# Shaping an antibody interface against phosphocarrier protein NPr

The target was NPr from Enterobacterales: MKTHEVIIRSEEGLHARPAADFVDKSISFTSKITLEKDGEIFNAKSITSVLSMGACKNDKIIIMADGADEAFAIADLTSLLNAVE

The starting binder was an antibody Fv: VH: DVQLQESGPSLVKPSQTLSLTCSVTGDAALFLYWSWIRKFPGNRLEYMGYVSLFGSTYYNPSLKSRISITRDTSKNQYYLDLNSVTTEDTATYYCANRYLIYWGQGTLVTVSA VL: DIVLTQSPATLSVTPGNSVSLSCRASQSVEYHLHWYQQKSHESPRLLIKYIEVRESGIPSRFRGRGRGTRFRLSINSVETEDFGMYFCQQYYNDRITFGGGTKLEIK

The predicted pose of the binder on its target:
């Protein structure tokens, strides 16, 4: 399992298009991918779960990936969140 | 699991519009982007474009304004329209998710007079 | 667009022997290089993602290697079910392209 902390940079937070892009990328990995915010766990492969997390700009979240492609999942998802438009 | 099925005519005349439907079942309601890909005679693959759940699209520039990809989320169906076809558009057409993990079985469309 | 050049176009092999398929990118794709298998009358199937990670259910005889612009797919001890087309694919910079394919056939 690999974990990585990120700060949400998108003005929209993790909602709308940023959330959709994140979830869609997460689904592409075999690893189990979960998010943690304020001690609560969310399914990174579920759009409803990610939206329910309510992550806003400057919120701190932890990405957790466990599986054969966990290192690539962390790298891609972190890059995606850091590549704000 | 996810299942995708292409449907539509197998024969289209030149200058007409090629129209295909992708029907998605299983857990496919969780996927937010859907793609069309085609394979020409001679085994060349071409990524055609995608549509998202929110209606945003990407189209391969080689298809210019001839392509339209749309969706009906209430039916879990995604549509390809390719206008003004020529015999060079003869190919097997596949629907797939954005990152090409789940593919339909493919449908051969022949463009012939 | 990033061009992926696969070689050879056709590779004939006796079952039990090992082979290596090449894919070269016109510019760096970093780790966004993936391999697909397509058998006759079937849809493409993801074999290996991110250069080297086998998809679930893919036998260990399939291995990917490479970096940047040069990539290889090796198949140790080819089995009869392995014959078919193999494509490399990239999605670096959001423009998905495929290689021209290598046909693996019985010698």
């Amino acid at each position: 399992m690999k974990t990585h902390e990120v700060i949400i940079r998108s003005e929209e937070g993790l909602h709308a298009r940023p959330a959709a892009d994140f979830v869609d990328k997460s689904i592409s990995f075999t690893s189990k991918i979960t998010l943690e915010k304020d001690g609560e766990i969310f399914n990174a492969k579920s759009i409803t779960s990610v939206l329910s997390m309510g992550a806003c700009k400057n919120d701190k979240i932890i990405i957790m990936a466990d599986g054969a492609d966990e290192a690539f999942a962390i790298a891609d998802l972190t890059s995606l969140l850091n590549a704000v438009e | 699991d996810v299942q995708l099925q292409e449907s539509g005519p197998s024969l289209v005349k030149p200058s007409q519009t090629l129209s295909l439907t992708c029907s998605v079942t299983g857990d496919a309601a969780l996927f937010l982007y859907w793609s069309w890909i085609r394979k020409f005679p001679g085994n060349r693959l071409e990524y055609m474009g995608y549509v998202s759940l929110f209606g945003s699209t990407y189209y391969n520039p080689s298809l210019k304004s001839r392509i339209s990809i749309t969706r009906d989320t209430s039916k879990n169906q995604y549509y390809l329209d390719l206008n003004s076809v020529t015999t060079e558009d003869t190919a097997t057409y596949y629907c797939a998710n954005r990152y090409l993990i789940y593919w339909g079985q493919g449908t051969l469309v022949t463009v012939s007079a | 667009d990033i061009v992926l050049t696969q070689s050879p176009a056709t590779l004939s092999v006796t079952p039990g022997n090992s082979v290596s398929l090449s894919c070269r990118a016109s510019q760096s794709v970093e780790y966004h290089l993936h391999w697909y298998q397509q058998k006759s009358h079937e849809s493409p199937r993801l074999l290996i993602k991110y250069i080297e990670v086998r998809e679930s259910g893919i036998p260990s005889r399939f291995r990917g290697r490479g970096r940047g612009t040069r990539f290889r797919l090796s198949i140790n001890s080819v089995e009869t079910e392995d014959f078919g087309m193999y494509f490399c694919q990239q999605y670096y910079n959001d423009r998905i392209t495929f290689g021209g394919g290598t046909k693996l056939e019985i010698k």

Residues are numbered sequentially along each chain. H: and L: mark the antibody's heavy and light chains, and unprefixed residues belong to NPr. All structures and binding changes described here were predicted, not measured.

The site was largely helical. The heavy chain covered the helix carrying Ala20, Asp21, Asp24, Ile27 and Ser28, along with nearby Ile47. The light chain met Phe72 and Asp76 on another helix and the loop residues Phe29, Thr30, Ala68 and Asp69. Each design was compared with the baseline, the best design up to that point.

## H:F31W/H:Y99W

Predicted binding by the H:F31W/H:Y99W variant trailed that of the starting baseline. In CDR-H3, H:Trp99 kept the tyrosine's packing against Asp24, Lys25 and Ser28 and added hydrogen bonding to Asp24. In CDR-H1, however, H:Trp31 lost the phenylalanine's contact with Ile27, perhaps outweighing that gain.

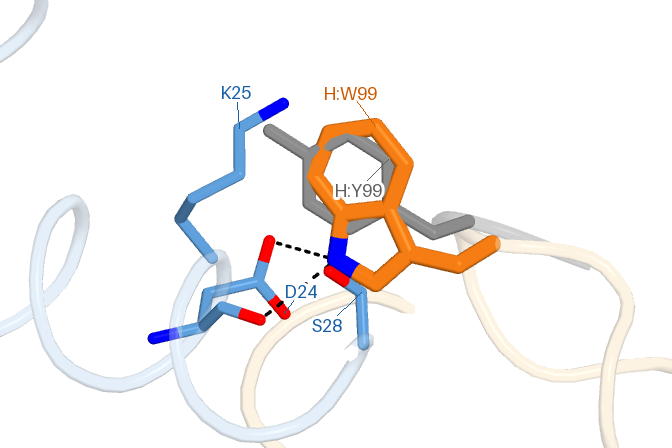
H:Y99W is shown beside Asp24, Lys25 and Ser28, with the old side chain gray, the new one orange and target residues blue. Only one of the repeated predictions is pictured each time, with dashes for its possible hydrogen bonds; some don't hold up in repeat predictions, and the text doesn't count them.

## H:S56D/H:I101Q

On this prediction, H:S56D/H:I101Q would make binding stronger, and the design became the baseline. H:Gln101 retained the isoleucine's packing on Ser28, while its amide added a hydrogen bond to that residue's backbone. H:Asp56 in CDR-H2, like the serine, only grazed Arg17. H:Leu32 gained a backbone hydrogen bond to Asp24, and H:Arg98 lost its salt bridge there. The amide plausibly helped, but its effect was not isolated.

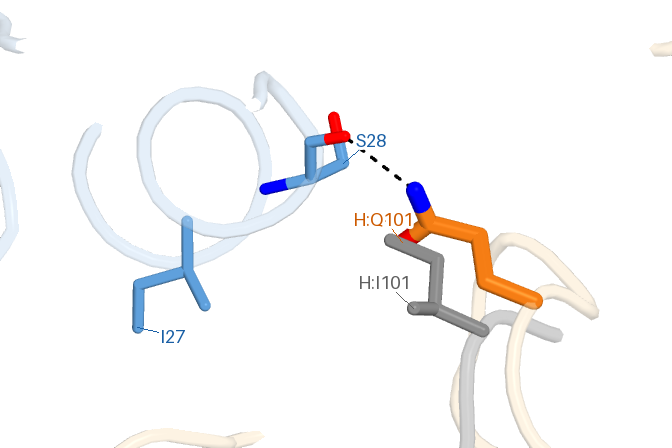
H:I101Q is shown with Ile27 and Ser28.

## H:D56E/L:Y31I

The computed effect of H:D56E/L:Y31I on binding was unfavorable. The longer H:Glu56 formed a salt bridge with Arg17. In CDR-L1, L:Ile31 still touched Phe72 but lost the tyrosine's packing and hydrogen bond with Asp76, which may have mattered more.

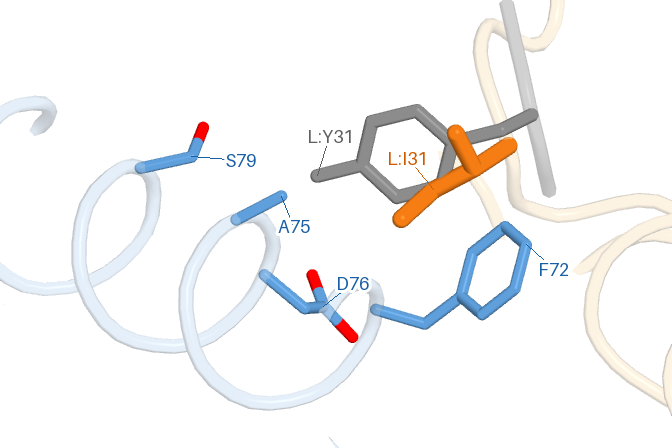
L:Y31I is shown with Phe72, Ala75, Asp76 and Ser79.

## H:D56S/L:Y31E

Against NPr, H:D56S/L:Y31E was predicted to be unfavorable. The restored H:Ser56 remained at the fringe of Arg17. L:Glu31 kept the Phe72 contact but also lost Asp76, whose negative charge it would be expected to repel.

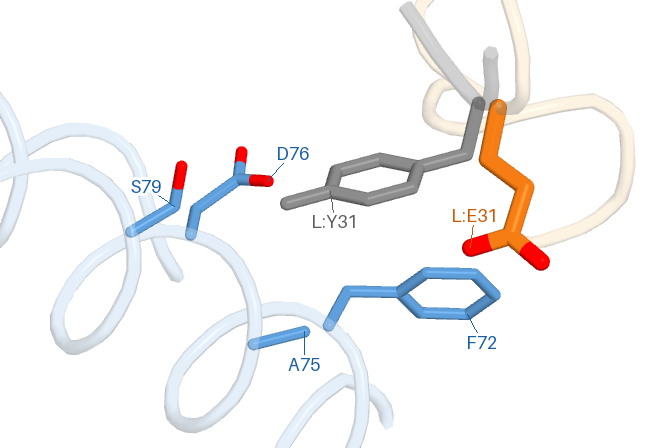
L:Y31E is shown with Phe72, Ala75, Asp76 and Ser79.

## H:D56N/L:Y50H

Modelled binding by H:D56N/L:Y50H fell short of the baseline. H:Asn56 made fuller contact with Arg17 than the aspartate had. In CDR-L2, L:His50 preserved packing on Phe29 and Phe72, but the shorter side chain gave up the tyrosine's hydrogen bond to Asp76, a likely cost.

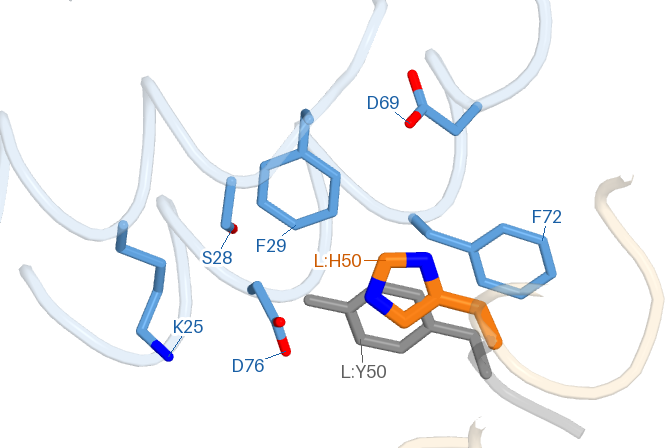
L:Y50H is shown with Phe29, Phe72, Asp76 and their neighbors.

## H:L32K/H:Y99N

By this prediction, H:L32K/H:Y99N would make binding far weaker. No reliable complex emerged, so the new contacts were unknown. H:Leu32 had rested on Ala20, Val23, Asp24 and Ile47, a mostly nonpolar patch probably ill suited to a charge. Asparagine also removed the ring that had covered Asp24, Lys25 and Ser28.

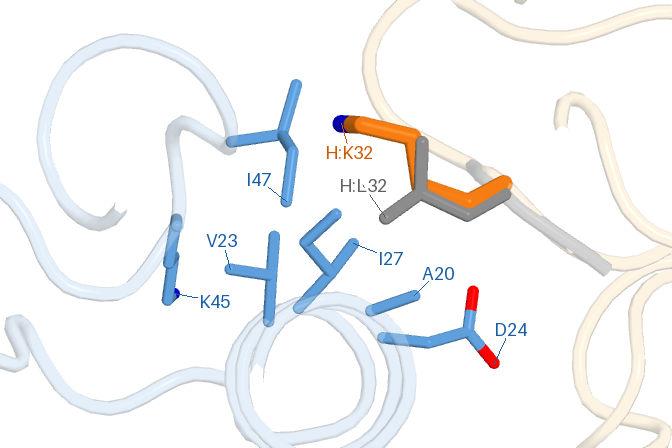
H:L32K is overlaid on the baseline pose near Ala20, Val23, Asp24 and Ile47.

## H:L30M/H:L32P

The predicted effect of H:L30M/H:L32P was unfavorable. H:Met30 exchanged the leucine's packing on Ile27 for glancing contact with Ile47 and Thr48. H:Pro32 lost Ile47 and, lacking an amide hydrogen, could not donate a backbone hydrogen bond to Asp24. Gains elsewhere apparently did not compensate.

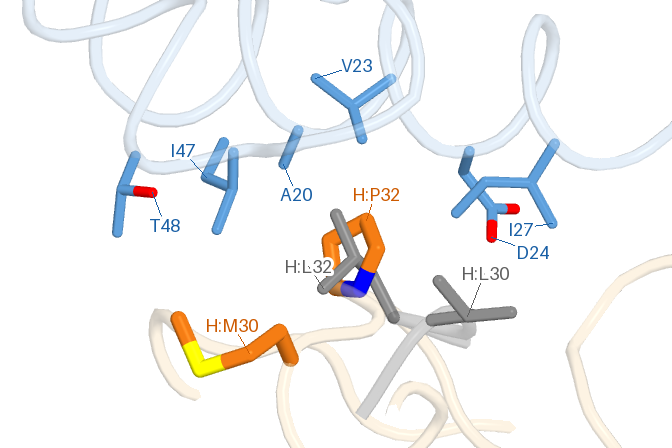
H:L30M/H:L32P is shown with Ala20, Val23, Asp24, Ile27, Ile47 and Thr48.

## H:F31M/L:V53H

For NPr binding, H:F31M/L:V53H was computed to be unfavorable. H:Met31 lost Ile27, whereas L:His53 in CDR-L2 added Asp69 to the valine's contact with Phe72. The hydrogen bonds from L:Tyr50 to Asp76 and from the H:Leu32 backbone to Asp24 also disappeared, so the damage may have been partly indirect.

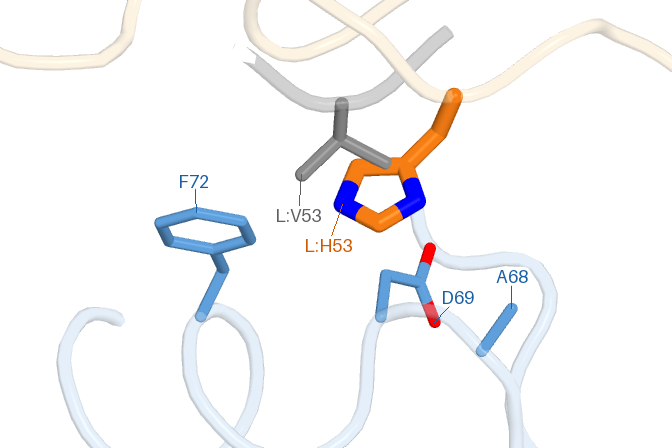
L:V53H is shown with Ala68, Asp69 and Phe72.

## H:L30Y/L:Y50W

Predicted binding by H:L30Y/L:Y50W lagged behind the baseline. H:Tyr30 lost the leucine's hold on Ile27, and H:Leu32 lost Asp24. L:Trp50, like histidine before it, packed on Phe29 and Phe72 without engaging Asp76, suggesting that an aromatic ring alone was insufficient.

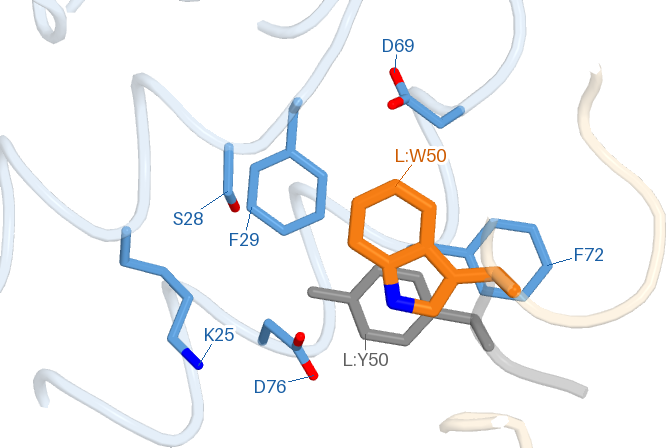
L:Y50W is shown with Phe29, Phe72, Asp76 and their neighbors.

## H:L32D/H:Y33N

According to the prediction, H:L32D/H:Y33N would weaken binding greatly. The complex could not be modelled with confidence. Aspartate replaced a leucine lying between nonpolar residues and the acidic Asp24, probably a poor setting for a carboxylate. Asparagine displaced a tyrosine that had packed on Ala20 and Asp24 and hydrogen-bonded to Asp21.

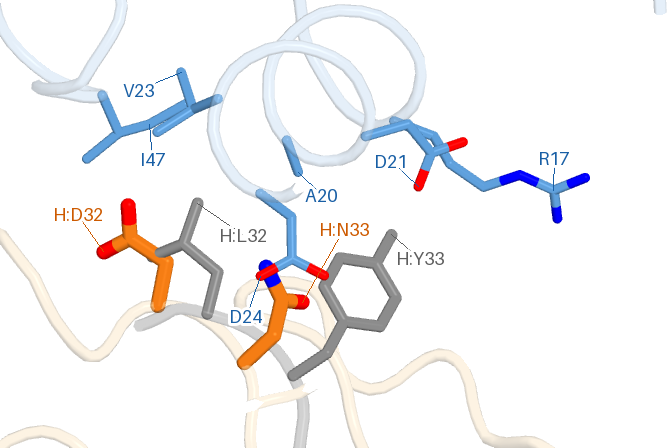
H:L32D/H:Y33N is shown with Ala20, Asp21, Val23, Asp24 and Ile47.

## H:A28L/H:Y33S

The computed effect of H:A28L/H:Y33S was favorable, making this design the baseline. H:Ser33 gave up the tyrosine's contacts with Ala20 and Asp21 but hydrogen-bonded to Asp24 through both backbone and side chain. H:Leu28, like the alanine, made no persistent contact. H:Phe54 gained Ala16 and Arg17, and H:Asp56 now formed a salt bridge with Arg17. The small serine may have let the loops settle closer, although neither substitution was tested alone.

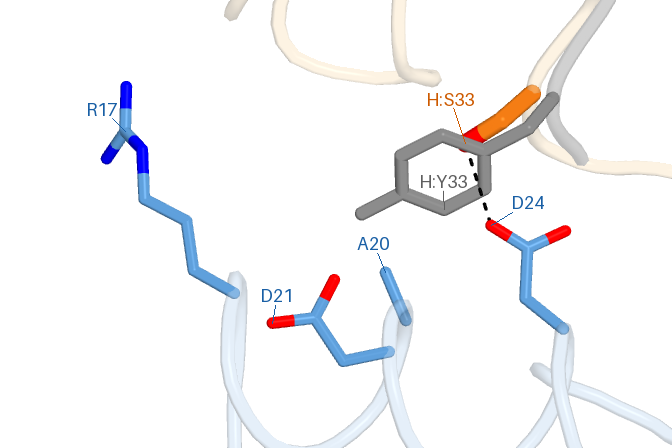
H:Y33S is shown with Arg17, Ala20, Asp21 and Asp24.

## H:D56T/L:E52I

Against NPr, H:D56T/L:E52I had essentially no predicted effect, and the baseline was retained. H:Thr56 lost the Arg17 salt bridge, while L:Ile52 packed on Phe72, which the glutamate had only brushed. The changes may have cancelled, or both may have been minor.

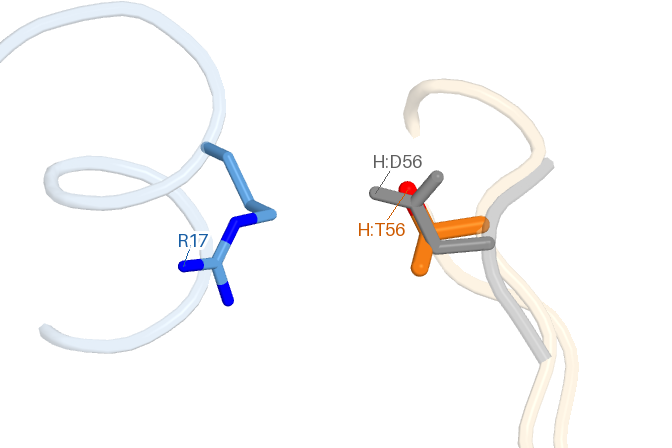
H:D56T is shown with Arg17.

## H:D56F/L:V53H

Modelled binding by H:D56F/L:V53H trailed that of the baseline. H:Phe56 traded the salt bridge for packing on Ala16 and Arg17. L:His53 kept Phe72 but lost the contacts with Ala68 and Asp69 that valine made in this baseline. The compact valine seemed to fit better, though histidine was never tried alone.

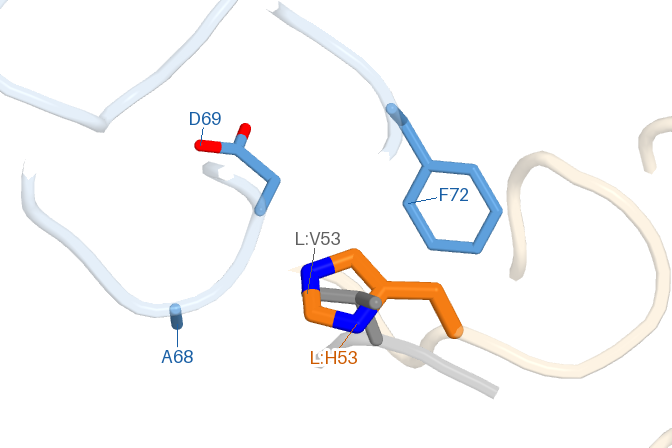
L:V53H is shown with Ala68, Asp69 and Phe72.

## H:L30T/H:Y99T

On this prediction, H:L30T/H:Y99T would make binding weaker. H:Thr30 lost Ile27, and H:Thr99 reached only Ser28, leaving the tyrosine's contacts with Asp24 and Lys25 unmade. The H:Asp56 salt bridge also vanished. Both threonines were probably too short to replace the lost packing.

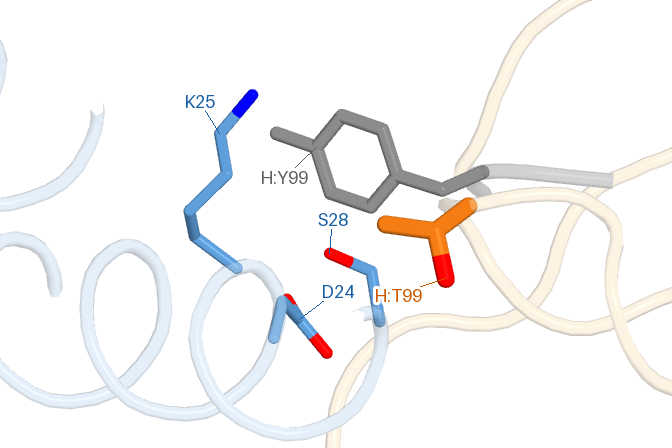
H:Y99T is shown with Asp24, Lys25 and Ser28.

## H:F31V/H:W34Y

The predicted effect of H:F31V/H:W34Y was favorable, and the design became the baseline. H:Val31 packed on Ile47, whereas phenylalanine had touched Ile27. Unlike tryptophan and methionine, valine thus found a nonpolar partner. Neither residue at H:34 made steady contact, and H:Arg98 lost its salt bridge to Asp21, so the contacts only partly explained the gain.

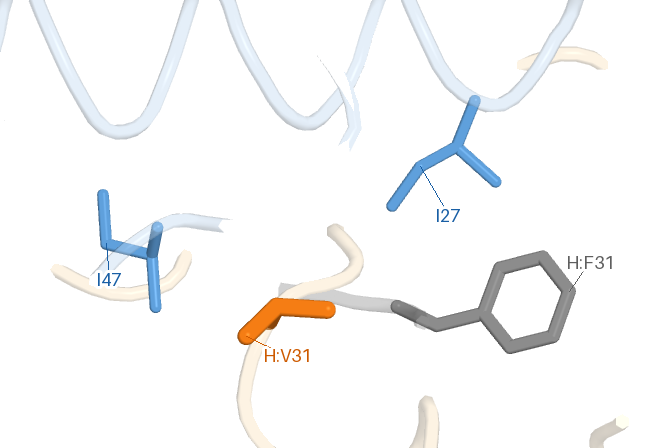
H:F31V is shown with Ile27 and Ile47.

## H:L100G/L:I96T

For NPr binding, H:L100G/L:I96T was computed to be about neutral, and it was not kept. Neither position, in CDR-H3 and CDR-L3 respectively, engaged the target before or after. H:Val31 shifted from Ile47 to Val23, and the H:Gln101 hydrogen bond moved from the Ser28 backbone to that of Ile27.

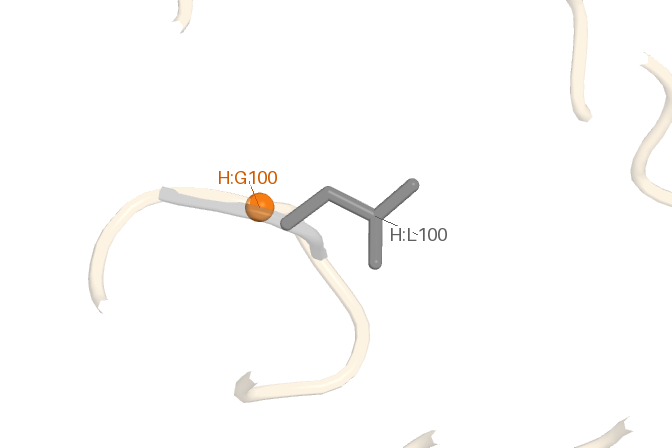
H:L100G is shown with no target residue near enough to draw.

## The resulting design

The best design combined H:A28L/H:F31V/H:Y33S/H:W34Y/H:S56D/H:I101Q with the original light chain. Its interface was modelled confidently, and its predicted binding far surpassed that of the start.

Its sequence was: VH: DVQLQESGPSLVKPSQTLSLTCSVTGDLALVLSYSWIRKFPGNRLEYMGYVSLFGDTYYNPSLKSRISITRDTSKNQYYLDLNSVTTEDTATYYCANRYLQYWGQGTLVTVSA VL: DIVLTQSPATLSVTPGNSVSLSCRASQSVEYHLHWYQQKSHESPRLLIKYIEVRESGIPSRFRGRGRGTRFRLSINSVETEDFGMYFCQQYYNDRITFGGGTKLEIK

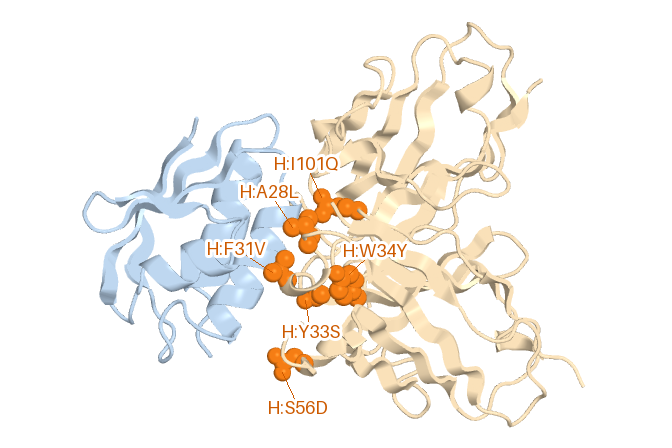
The final complex is shown with NPr pale blue, the binder pale orange and substituted side chains as orange spheres.

## What NPr asked of a binder

On the heavy chain, the predictions favored aliphatic side chains facing Ile27 and Ile47, supplied in the final model by H:Leu28, H:Val31 and H:Leu32. They favored a small hydrogen-bond donor at H:33 for Asp24, a tyrosine at H:99 spanning Asp24, Lys25 and Ser28, and an amide at H:101 for the Ser28 backbone. H:Phe54 covered Ala16, Arg17 and Ala20, while the H:Asp56 salt bridge appeared dispensable.

On the light chain, they favored tyrosines at L:31 and L:50, each combining packing on Phe72 with a hydrogen bond to Asp76. A compact L:Val53 and the framework L:Lys49, paired with Asp69, completed that patch.

Because substitutions came in pairs, individual credit remained an inference. The predictions argued most strongly against designs with a charge at H:32, and also against those that replaced either of these light-chain tyrosines, H:Leu30 or H:Tyr99, or put histidine at L:53.